Side-chain preferences of a nanobody against an archaeal ThiI AANH domain

The surface covered by the binder was a patchwork of helix and loop, with exposed hydrophobic side chains lying among charged residues and accessible backbone groups. It belonged to a ThiI AANH domain-containing protein from a Candidatus Woesearchaeota archaeon, and the binder was a nanobody. All structures and effects on binding described here came from a predictive model, and none was measured in a laboratory.

Target sequence: MHKALCLISGGYDSPVASSIIKERFEPIALHFSIQPFTDSKPELKTKNICKLLGIKKIYVISAGKLFAEIVNKCNHRYYYVLSKRLMLRIAEKIARKERCSFIVTGESLGQVSSQTLDNLTLIDKAAKLTVLRPLLAYDKNEIISMSKDLCLYEISTGPEVCDRLGPKNPKTRCNEKSIKEEERKLSIPNLVSNGVKNAKCEYIH

Starting nanobody sequence: QVQLVESGGGLVQAGGSLRLSCAASGSISNIILEGWYRQAPGKQRELVAAIDFLGRINYADSVKGRFTLSRDNAKNTVYLQMNSLKPEDTAVYYCNVFSRGTYWGQGTQVTVSS

Predicted complex (target, then binder):
């Protein structure tokens, strides 16, 4: 069975996406932690979700410093696209190490103002591996219903990690030129290398 | 119920070409991934080529540059153009559509003689 690297947060979207994927692919979890900006609850919640889903391997990346560099050096309105592109670059390195064929996210169109088709396309271009978005065309009520059917809803409630650092008025339609200009303010290779180097692999029993 | 029907398989000499077709009998909503897998005797089914909702195509390393995946949305049909075929490409080729559930064709045999 082909493997897929599933990005899992403390929200209910990514666990539902992972549950769909595990029917076809062997899932490996990846969680981006922003401690010390948050406590350990999102990470612990993610590990419990993995246990519930039968996902036996998780990578945890301490990413608070990486995301803070984006906040400090870049136009904050682009934070969503920039941080997601960095996450995919790091995820691709781990996915290739684990011989995953796909990266998986819980993203859907229009669920939040920054999850537009234009933005998702720009995010996707940060990685060469195919990113699967099982929930892309589902609305929020459908995703919540699936989460409840899987008994994931109650364990998954609470804010996502990325919301702590995001802007109040994110750019809803970024263009590639602007994103590349903002990325030139960063040392993307160093940020990716540091993210991968700091990744901890844990096994869920 | 939607069915996937493959065609275009057969026997061909090494260096030859084949074009596989996969037609869906109806609409499938919320497609995550669609394309082709193959299974040689005694081996696991492996990805050959697949296209996602955003149009990105993923090819297995062993077929890159030789195989081309395409889709005709008007005909609900996915094609696999296989060029420069090698004996190692001998397998049963399966059309697949992955949505909330998964749909498989019955498979078409491709045999490449040396």
């Amino acid at each position: 069975m082909h493997k897929a690297l599933c990005l899992i947060s403390g929200g209910y979207d990514s666990p539902v996406a992972s549950s769909i994927i595990k029917e076809r692919f062997e899932p490996i979890a990846l969680h981006f932690s922003i401690q010390p900006f948050t406590d350990s609850k999102p990470e612990l919640k993610t590990k419990n979700i993995c246990k519930l889903l039968g996902i036996k391997k998780i990578y945890v990346i301490s990413a608070g410093k990486l995301f803070a560099e984006i906040v400090n050096k870049c136009n904050h309105r682009y934070y969503y696209v920039l941080s997601k592109r960095l996450m995919l670059r790091i995820a691709e390195k781990i996915a290739r190490k684990e011989r995953c064929s796909f990266i998986v996210t819980g993203e859907s169109l229009g669920q939040v103002s920054s999850q537009t088709l234009d933005n998702l396309t720009l995010i996707d271009k940060a990685a060469k591996l195919t990113v699967l978005r099982p929930l892309l065309a589902y609305d929020k009520n459908e995703i919540i219903s699936m989460s409840k059917d899987l008994c994931l809803y109650e364990i998954s409630t609470g804010p996502e990690v990325c919301d702590r650092l995001g802007p109040k008025n994110p750019k809803t339609r970024c263009n590639e030129k602007s994103i590349k200009e903002e990325e030139r303010k960063l040392s993307i290779p160093n940020l990716v290398s540091n993210g991968v180097k700091n990744a901890k692999c844990e096994y869920i029993h | 119920q939607v069915q996937l029907v493959e065609s275009g398989g057969g026997l061909v000499q090494a260096g030859g070409s084949l074009r596989l077709s996969c037609a869906a009998s109806g609409s499938i909503s919320n497609i995550i991934l669609e394309g082709w897998y193959r299974q040689a005797p005694g081996k696991q089914r492996e990805l050959v080529a697949a296209i996602d909702f955003l149009g990105r195509i993923n090819y297995a390393d062993s077929v890159k540059g030789r195989f081309t995946l395409s889709r005709d949305n008007a005909k609900n049909t996915v094609y696999l153009q296989m060029n420069s075929l090698k004996p190692e490409d001998t397998a049963v080729y399966y059309c697949n559509v992955f949505s909330r559930g998964t749909y498989w064709g019955q498979g078409t045999q491709v045999t490449v003689s040396s």

Residues were numbered sequentially along each chain, without an antibody numbering scheme. In the starting model, the nanobody's CDR1 lay against target L132, P134 and Y138, CDR2 met the stretch from D124 to T130, and CDR3 covered I20, I21, R24 and F25. A script chose the replacements, and each new design was compared with the best one so far, called the working design.

The first design carried R56Y in CDR2 and was predicted to perform worse against the target than the starting nanobody. The arginine had formed a salt bridge with target D124 and hydrogen bonds to the backbone of D124, A127, K128 and L129, while resting against K128 and T130. With tyrosine, the model could not place the binder reliably. A neutral ring with a lone hydroxyl presumably could not stand in for a charged group that donates hydrogen bonds in several directions.

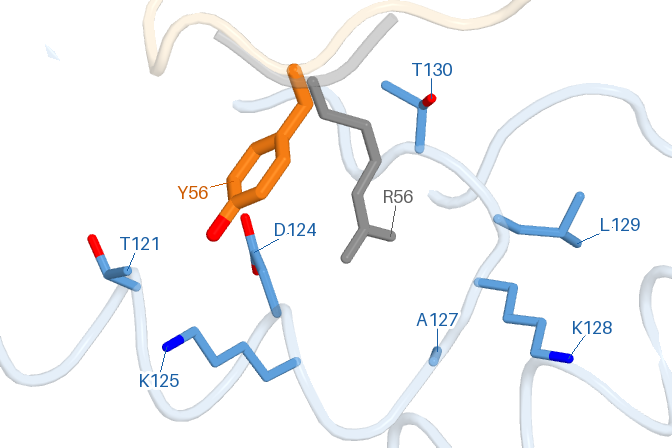
R56Y is shown near target D124, A127, K128 and L129, with the old side chain in gray, the new one in orange and target residues in blue. These views use one predicted model apiece and draw its polar contacts as dashes; the text follows the consensus of the predictions, so the two can differ.

The next design combined N30F in CDR1 with T102S in CDR3, and according to the model the pair likely enhanced binding. Binder N30 had rested on target Y138, whereas the phenylalanine lay against L109, L136 and A137, a nonpolar patch suited to an aromatic ring. The serine kept the threonine's hydrogen bond to target R24. Elsewhere, binder R100 gained hydrogen bonds with target A137 and Y138, and binder D52 gained one to T130 and no longer sat near the like charge of D124. The new hydrophobic contact was a plausible source of the gain, but neither replacement was tested alone. Both were carried into the working design.

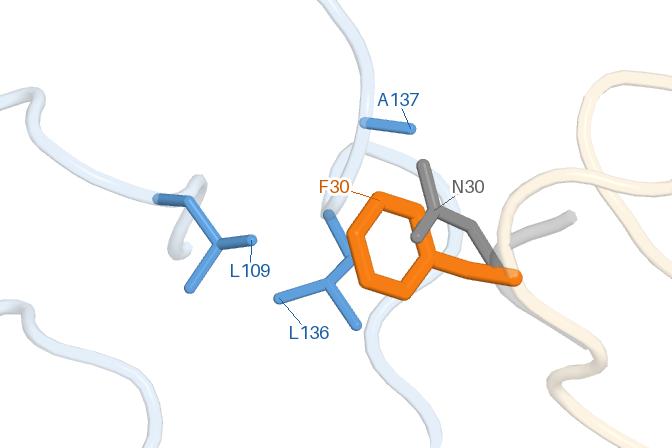
N30F is shown with target L109, L136 and A137, the old binder superposed on the new pose.

When L33Q in CDR1 and N96P in CDR3 were applied together, the predicted association weakened greatly. Binder L33 had sat against target F102 and L132, and binder N96 had hydrogen-bonded to target R24, but the variant yielded no trustworthy arrangement of the complex. Glutamine put a polar amide at a hydrophobic contact, while proline removed a hydrogen-bonding side chain and constrained the backbone. Either could have been responsible, and neither was kept.

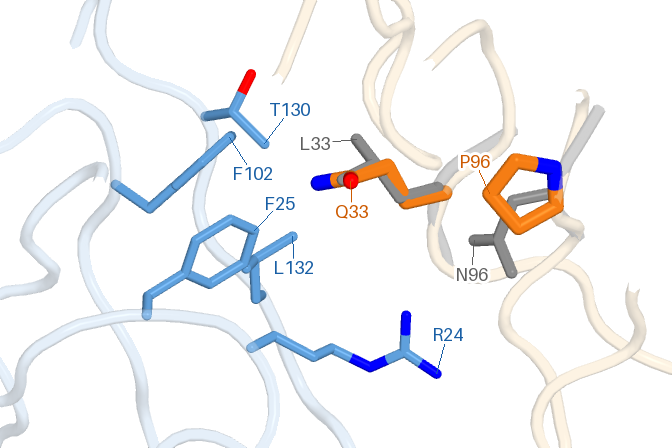
L33Q/N96P is superposed on the earlier pose near target R24, F102 and L132.

With L33F alone, the nanobody was expected to bind much less strongly. The leucine's contacts with target F102 and L132 had no counterpart to examine, because the binding mode again became uncertain. Since phenylalanine is also hydrophobic, the result suggested that this site required a particular shape as well as a nonpolar side chain.

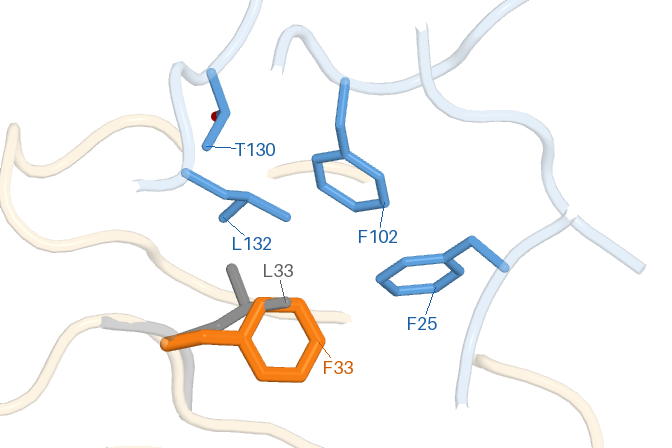
L33F is superposed on the earlier pose beside target F25, F102 and L132.

The F98W variant, altered in CDR3, performed better in the prediction than the working design. The phenylalanine had covered target I20, I21, R24 and P134. Tryptophan retained I21, R24 and P134 and reached L132 in place of I20, while binder L47 in the framework came against target F25. The broader ring probably filled more of this largely hydrophobic surface, and it also offered a flat face to the arginine. F98W was adopted.

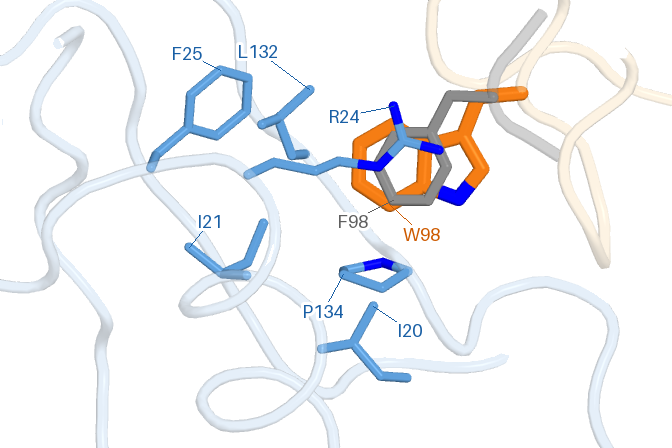
F98W is shown among target I20, I21, R24, F25, L132 and P134.

The model indicated that R56T likely diminished binding by a wide margin. In the working design, the arginine hydrogen-bonded to the target backbone at D124, A127 and L129 and lay along K128. With threonine, no dependable pose emerged. Taken with the tyrosine result, this implied that a hydroxyl, whether on a short or a long side chain, was a poor substitute for arginine's reach and charge. R56 stayed.

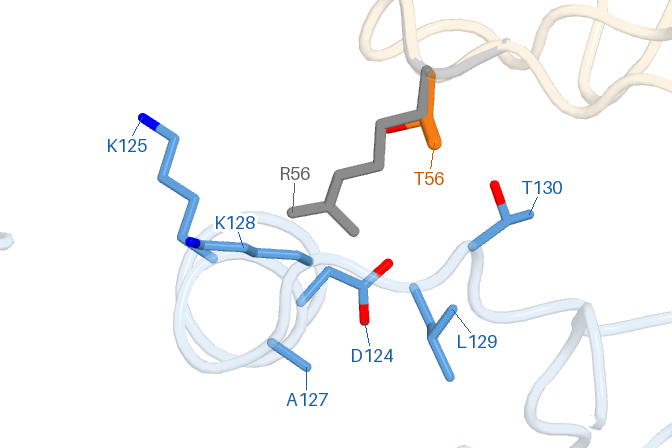
R56T is superposed on the earlier pose near target D124, A127, K128 and L129.

On applying Y59F in CDR2, modelled binding persisted essentially unchanged. Tyrosine and phenylalanine both merely grazed target H2, so the hydroxyl appeared to contribute little at this edge of the interface. The working design kept its tyrosine.

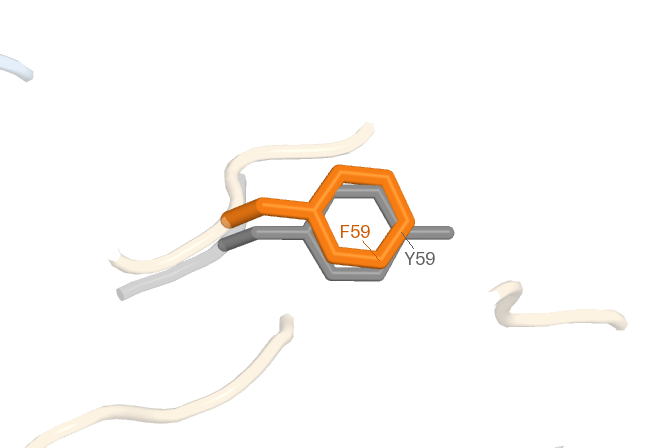
Y59F is shown on the binder, with no target residue near enough to be drawn.

Edited by D52L in CDR2, the binder was predicted to hold the target far less strongly. The aspartate had touched and hydrogen-bonded to target T130. Leucine lost that bond but contacted both T130 and L132, and binder F53 and L54 picked up hydrophobic contacts of their own. At the same time, binder I32 lost target L132, and binder L33 lost both F102 and L132. The bulkier side chain seemed to have claimed L132 at the expense of CDR1, and the replacement was dropped.

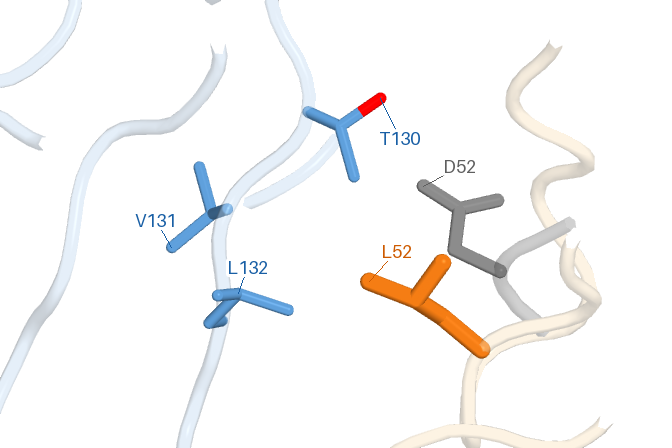
D52L is shown beside target T130, V131 and L132.

A design pairing L33A in CDR1 with R100H in CDR3 fared far worse in the model than the working design. Binder L33 had contacted target F102 and L132, while R100 had made a salt bridge with target E142 and hydrogen bonds with A137 and Y138. The variant could not be positioned with any certainty. Alanine removed most of a hydrophobic side chain, and histidine is shorter than arginine and usually uncharged, so the loss could not be assigned to either alone.

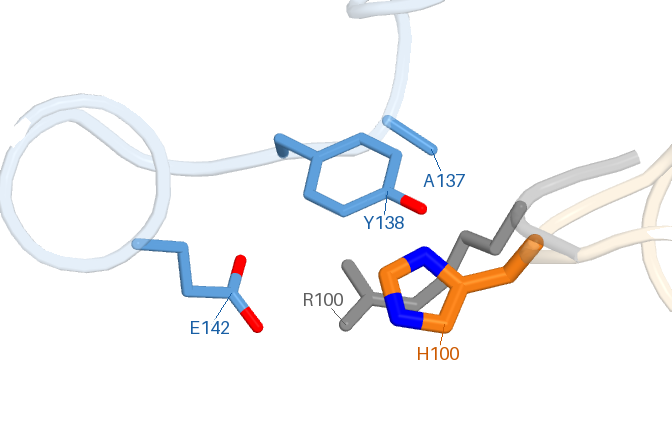
R100H is superposed on the earlier pose near target A137, Y138 and E142.

By the model's account, D52S likely enhanced binding. Serine gave up the aspartate's hydrogen bond to target T130 and only brushed T130 and V131. Around it, binder F30 gained contact with target P134, F53 with L136 and R56 with T130, although some neighbouring hydrogen bonds and the contact between binder L47 and target F25 disappeared. Together with the leucine result, this suggested that position 52 served best when small and uncharged, leaving its neighbours room to settle. D52S joined the working design.

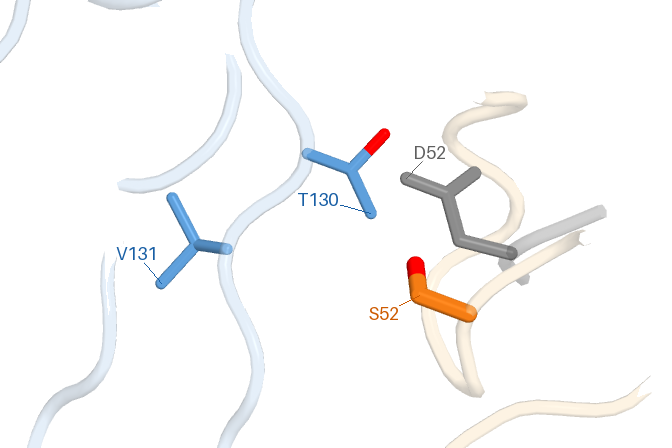
D52S is shown beside target T130 and V131.

When L33I was introduced, the computed binding weakened sharply. Isoleucine touched target F102 and L132 just as leucine had, so the contacts did not explain the result. Branching closer to the backbone may have altered the fit or the conformation of CDR1, which would agree with the sensitivity to shape inferred from phenylalanine. Leucine was retained.

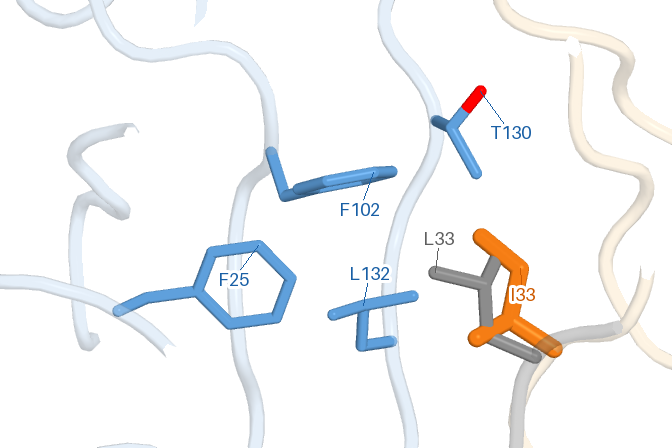
L33I is shown with target F25, F102, T130 and L132.

With I57M in CDR2, the nanobody was expected to bind about as strongly as before. Both side chains made only glancing contact with target T130, and the more flexible methionine found no new partner. The working design was left as it was.

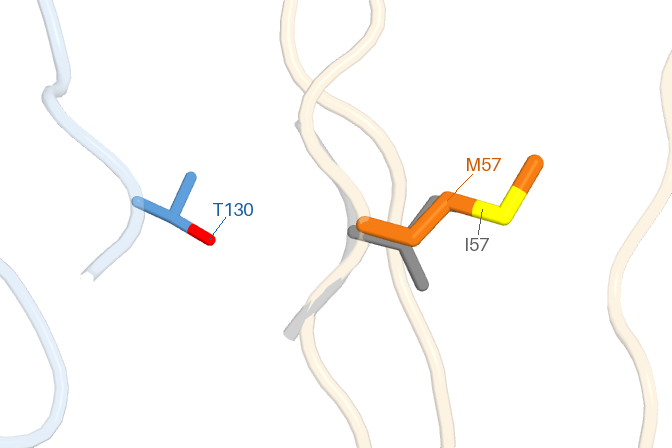
I57M is shown near target T130.

The R100D variant was predicted to perform worse than the working design. The arginine had lain against target Y138 and paired with E142, whereas the aspartate made no consistent contact with the target. Shortening the side chain and reversing its charge near a glutamate probably accounted for the loss, and R100 was kept.

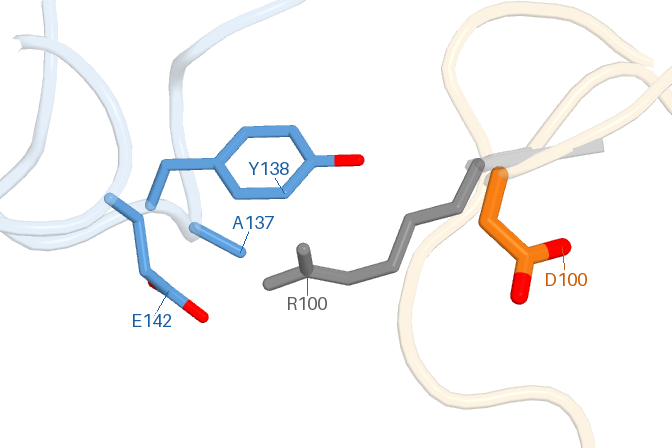
R100D is shown near target A137, Y138 and E142.

The prediction for I32F, in CDR1, was that it likely strengthened binding. Isoleucine had touched target L132 and P134. Phenylalanine left L132 but kept P134 and extended to I20, I21 and R133, while binder Y37 in the framework came to rest against target R24. The ring apparently bridged the target's helix and the adjacent loop, covering hydrophobic surface beyond the reach of isoleucine. This became the working design.

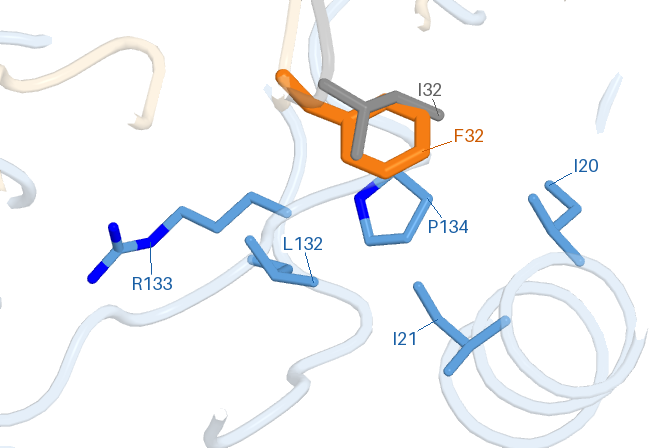
I32F is shown among target I20, I21, L132, R133 and P134.

After I57L was applied, the modelled association remained much the same. Isoleucine had scarcely met target T130, and the leucine variant formed a hydrogen bond to it through the binder backbone. That bond brought no evident benefit. As with methionine, the choice of hydrophobic side chain seemed to matter little here, and I57 remained.

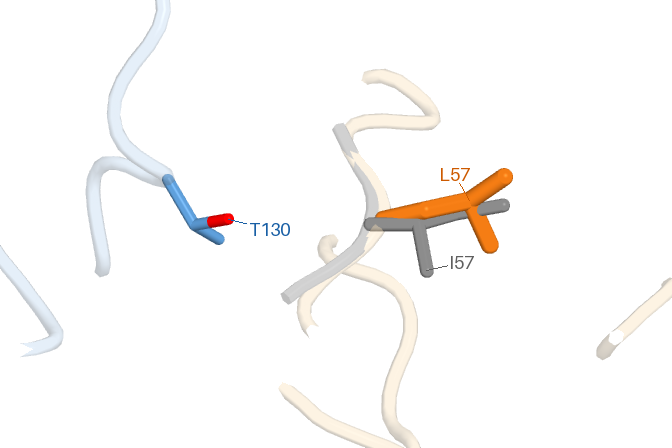
I57L is shown near target T130.

Carrying S102W in CDR3, the binder was predicted to bind far less strongly. Tryptophan exchanged the serine's hydrogen bond to target R24 for one to the backbone of I20, and it lay against I20, E23 and R24. Binder W98 and L47 also gained interactions, but F32 lost target I21, and L33 lost target F25 and F102. As with D52L, a larger side chain appeared to win contacts locally while dislodging CDR1. Serine was retained.

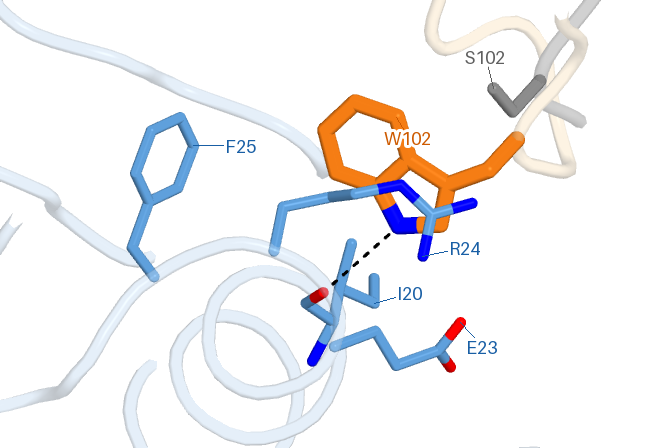
S102W is shown with target I20, E23, R24 and F25.

The N58F variant, changed in CDR2, performed on par with the working design in the model. Asparagine had hydrogen-bonded to the backbone of target S101 and touched F102. Phenylalanine lost the bond but lay against H2, S101 and F102, and binder L47 gained contact with target F25. The added packing may have roughly offset the lost polar interaction, and the replacement was not taken forward.

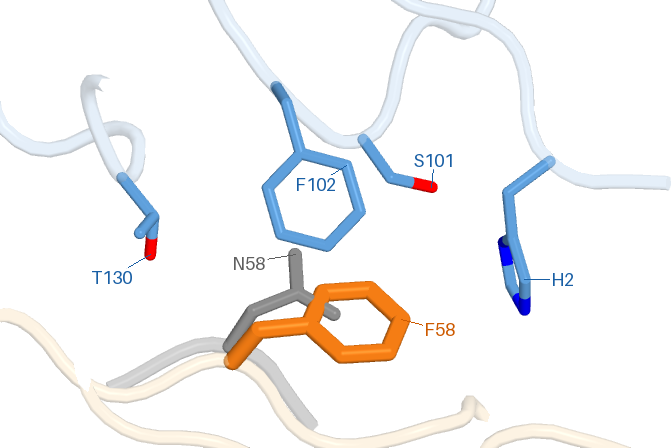
N58F is shown with target H2, S101, F102 and T130.

The best design overall was therefore N30F/I32F/D52S/F98W/T102S. It was predicted to bind far better than the starting nanobody, and its interface was modelled with confidence.

Final nanobody sequence: QVQLVESGGGLVQAGGSLRLSCAASGSISFIFLEGWYRQAPGKQRELVAAISFLGRINYADSVKGRFTLSRDNAKNTVYLQMNSLKPEDTAVYYCNVWSRGSYWGQGTQVTVSS

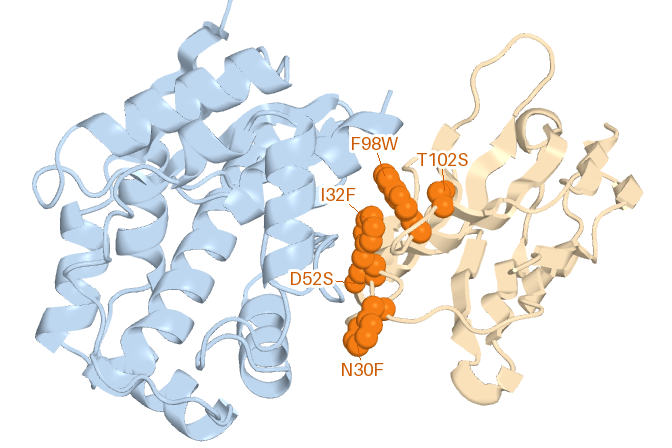
The final complex is shown with the target in pale blue, the binder in pale orange and the side chains that differ from the start as orange spheres.

For this target, the predictions favored a hydrophobic centre flanked by arginines. Large aromatic side chains suited binder positions 32 and 98, over the surface around target I20 and I21. Phenylalanine at 30 fitted against target L109, L136 and A137, although its benefit was never separated from that of T102S. Position 33 called for leucine against target F25, F102 and L132, with even isoleucine disfavored. Arginine was preferred at 56, facing target D124 and the nearby backbone, and at 100, facing target E142. Binder Y37, N96 and S102 supplied hydrogen bonds to target R24, while positions 57, 58 and 59 tolerated the replacements tried without gaining from them. The predictions favored small polar residues at 52 and 102, and argued against removing either arginine or adding bulk that pulled CDR1 away from its hydrophobic contacts.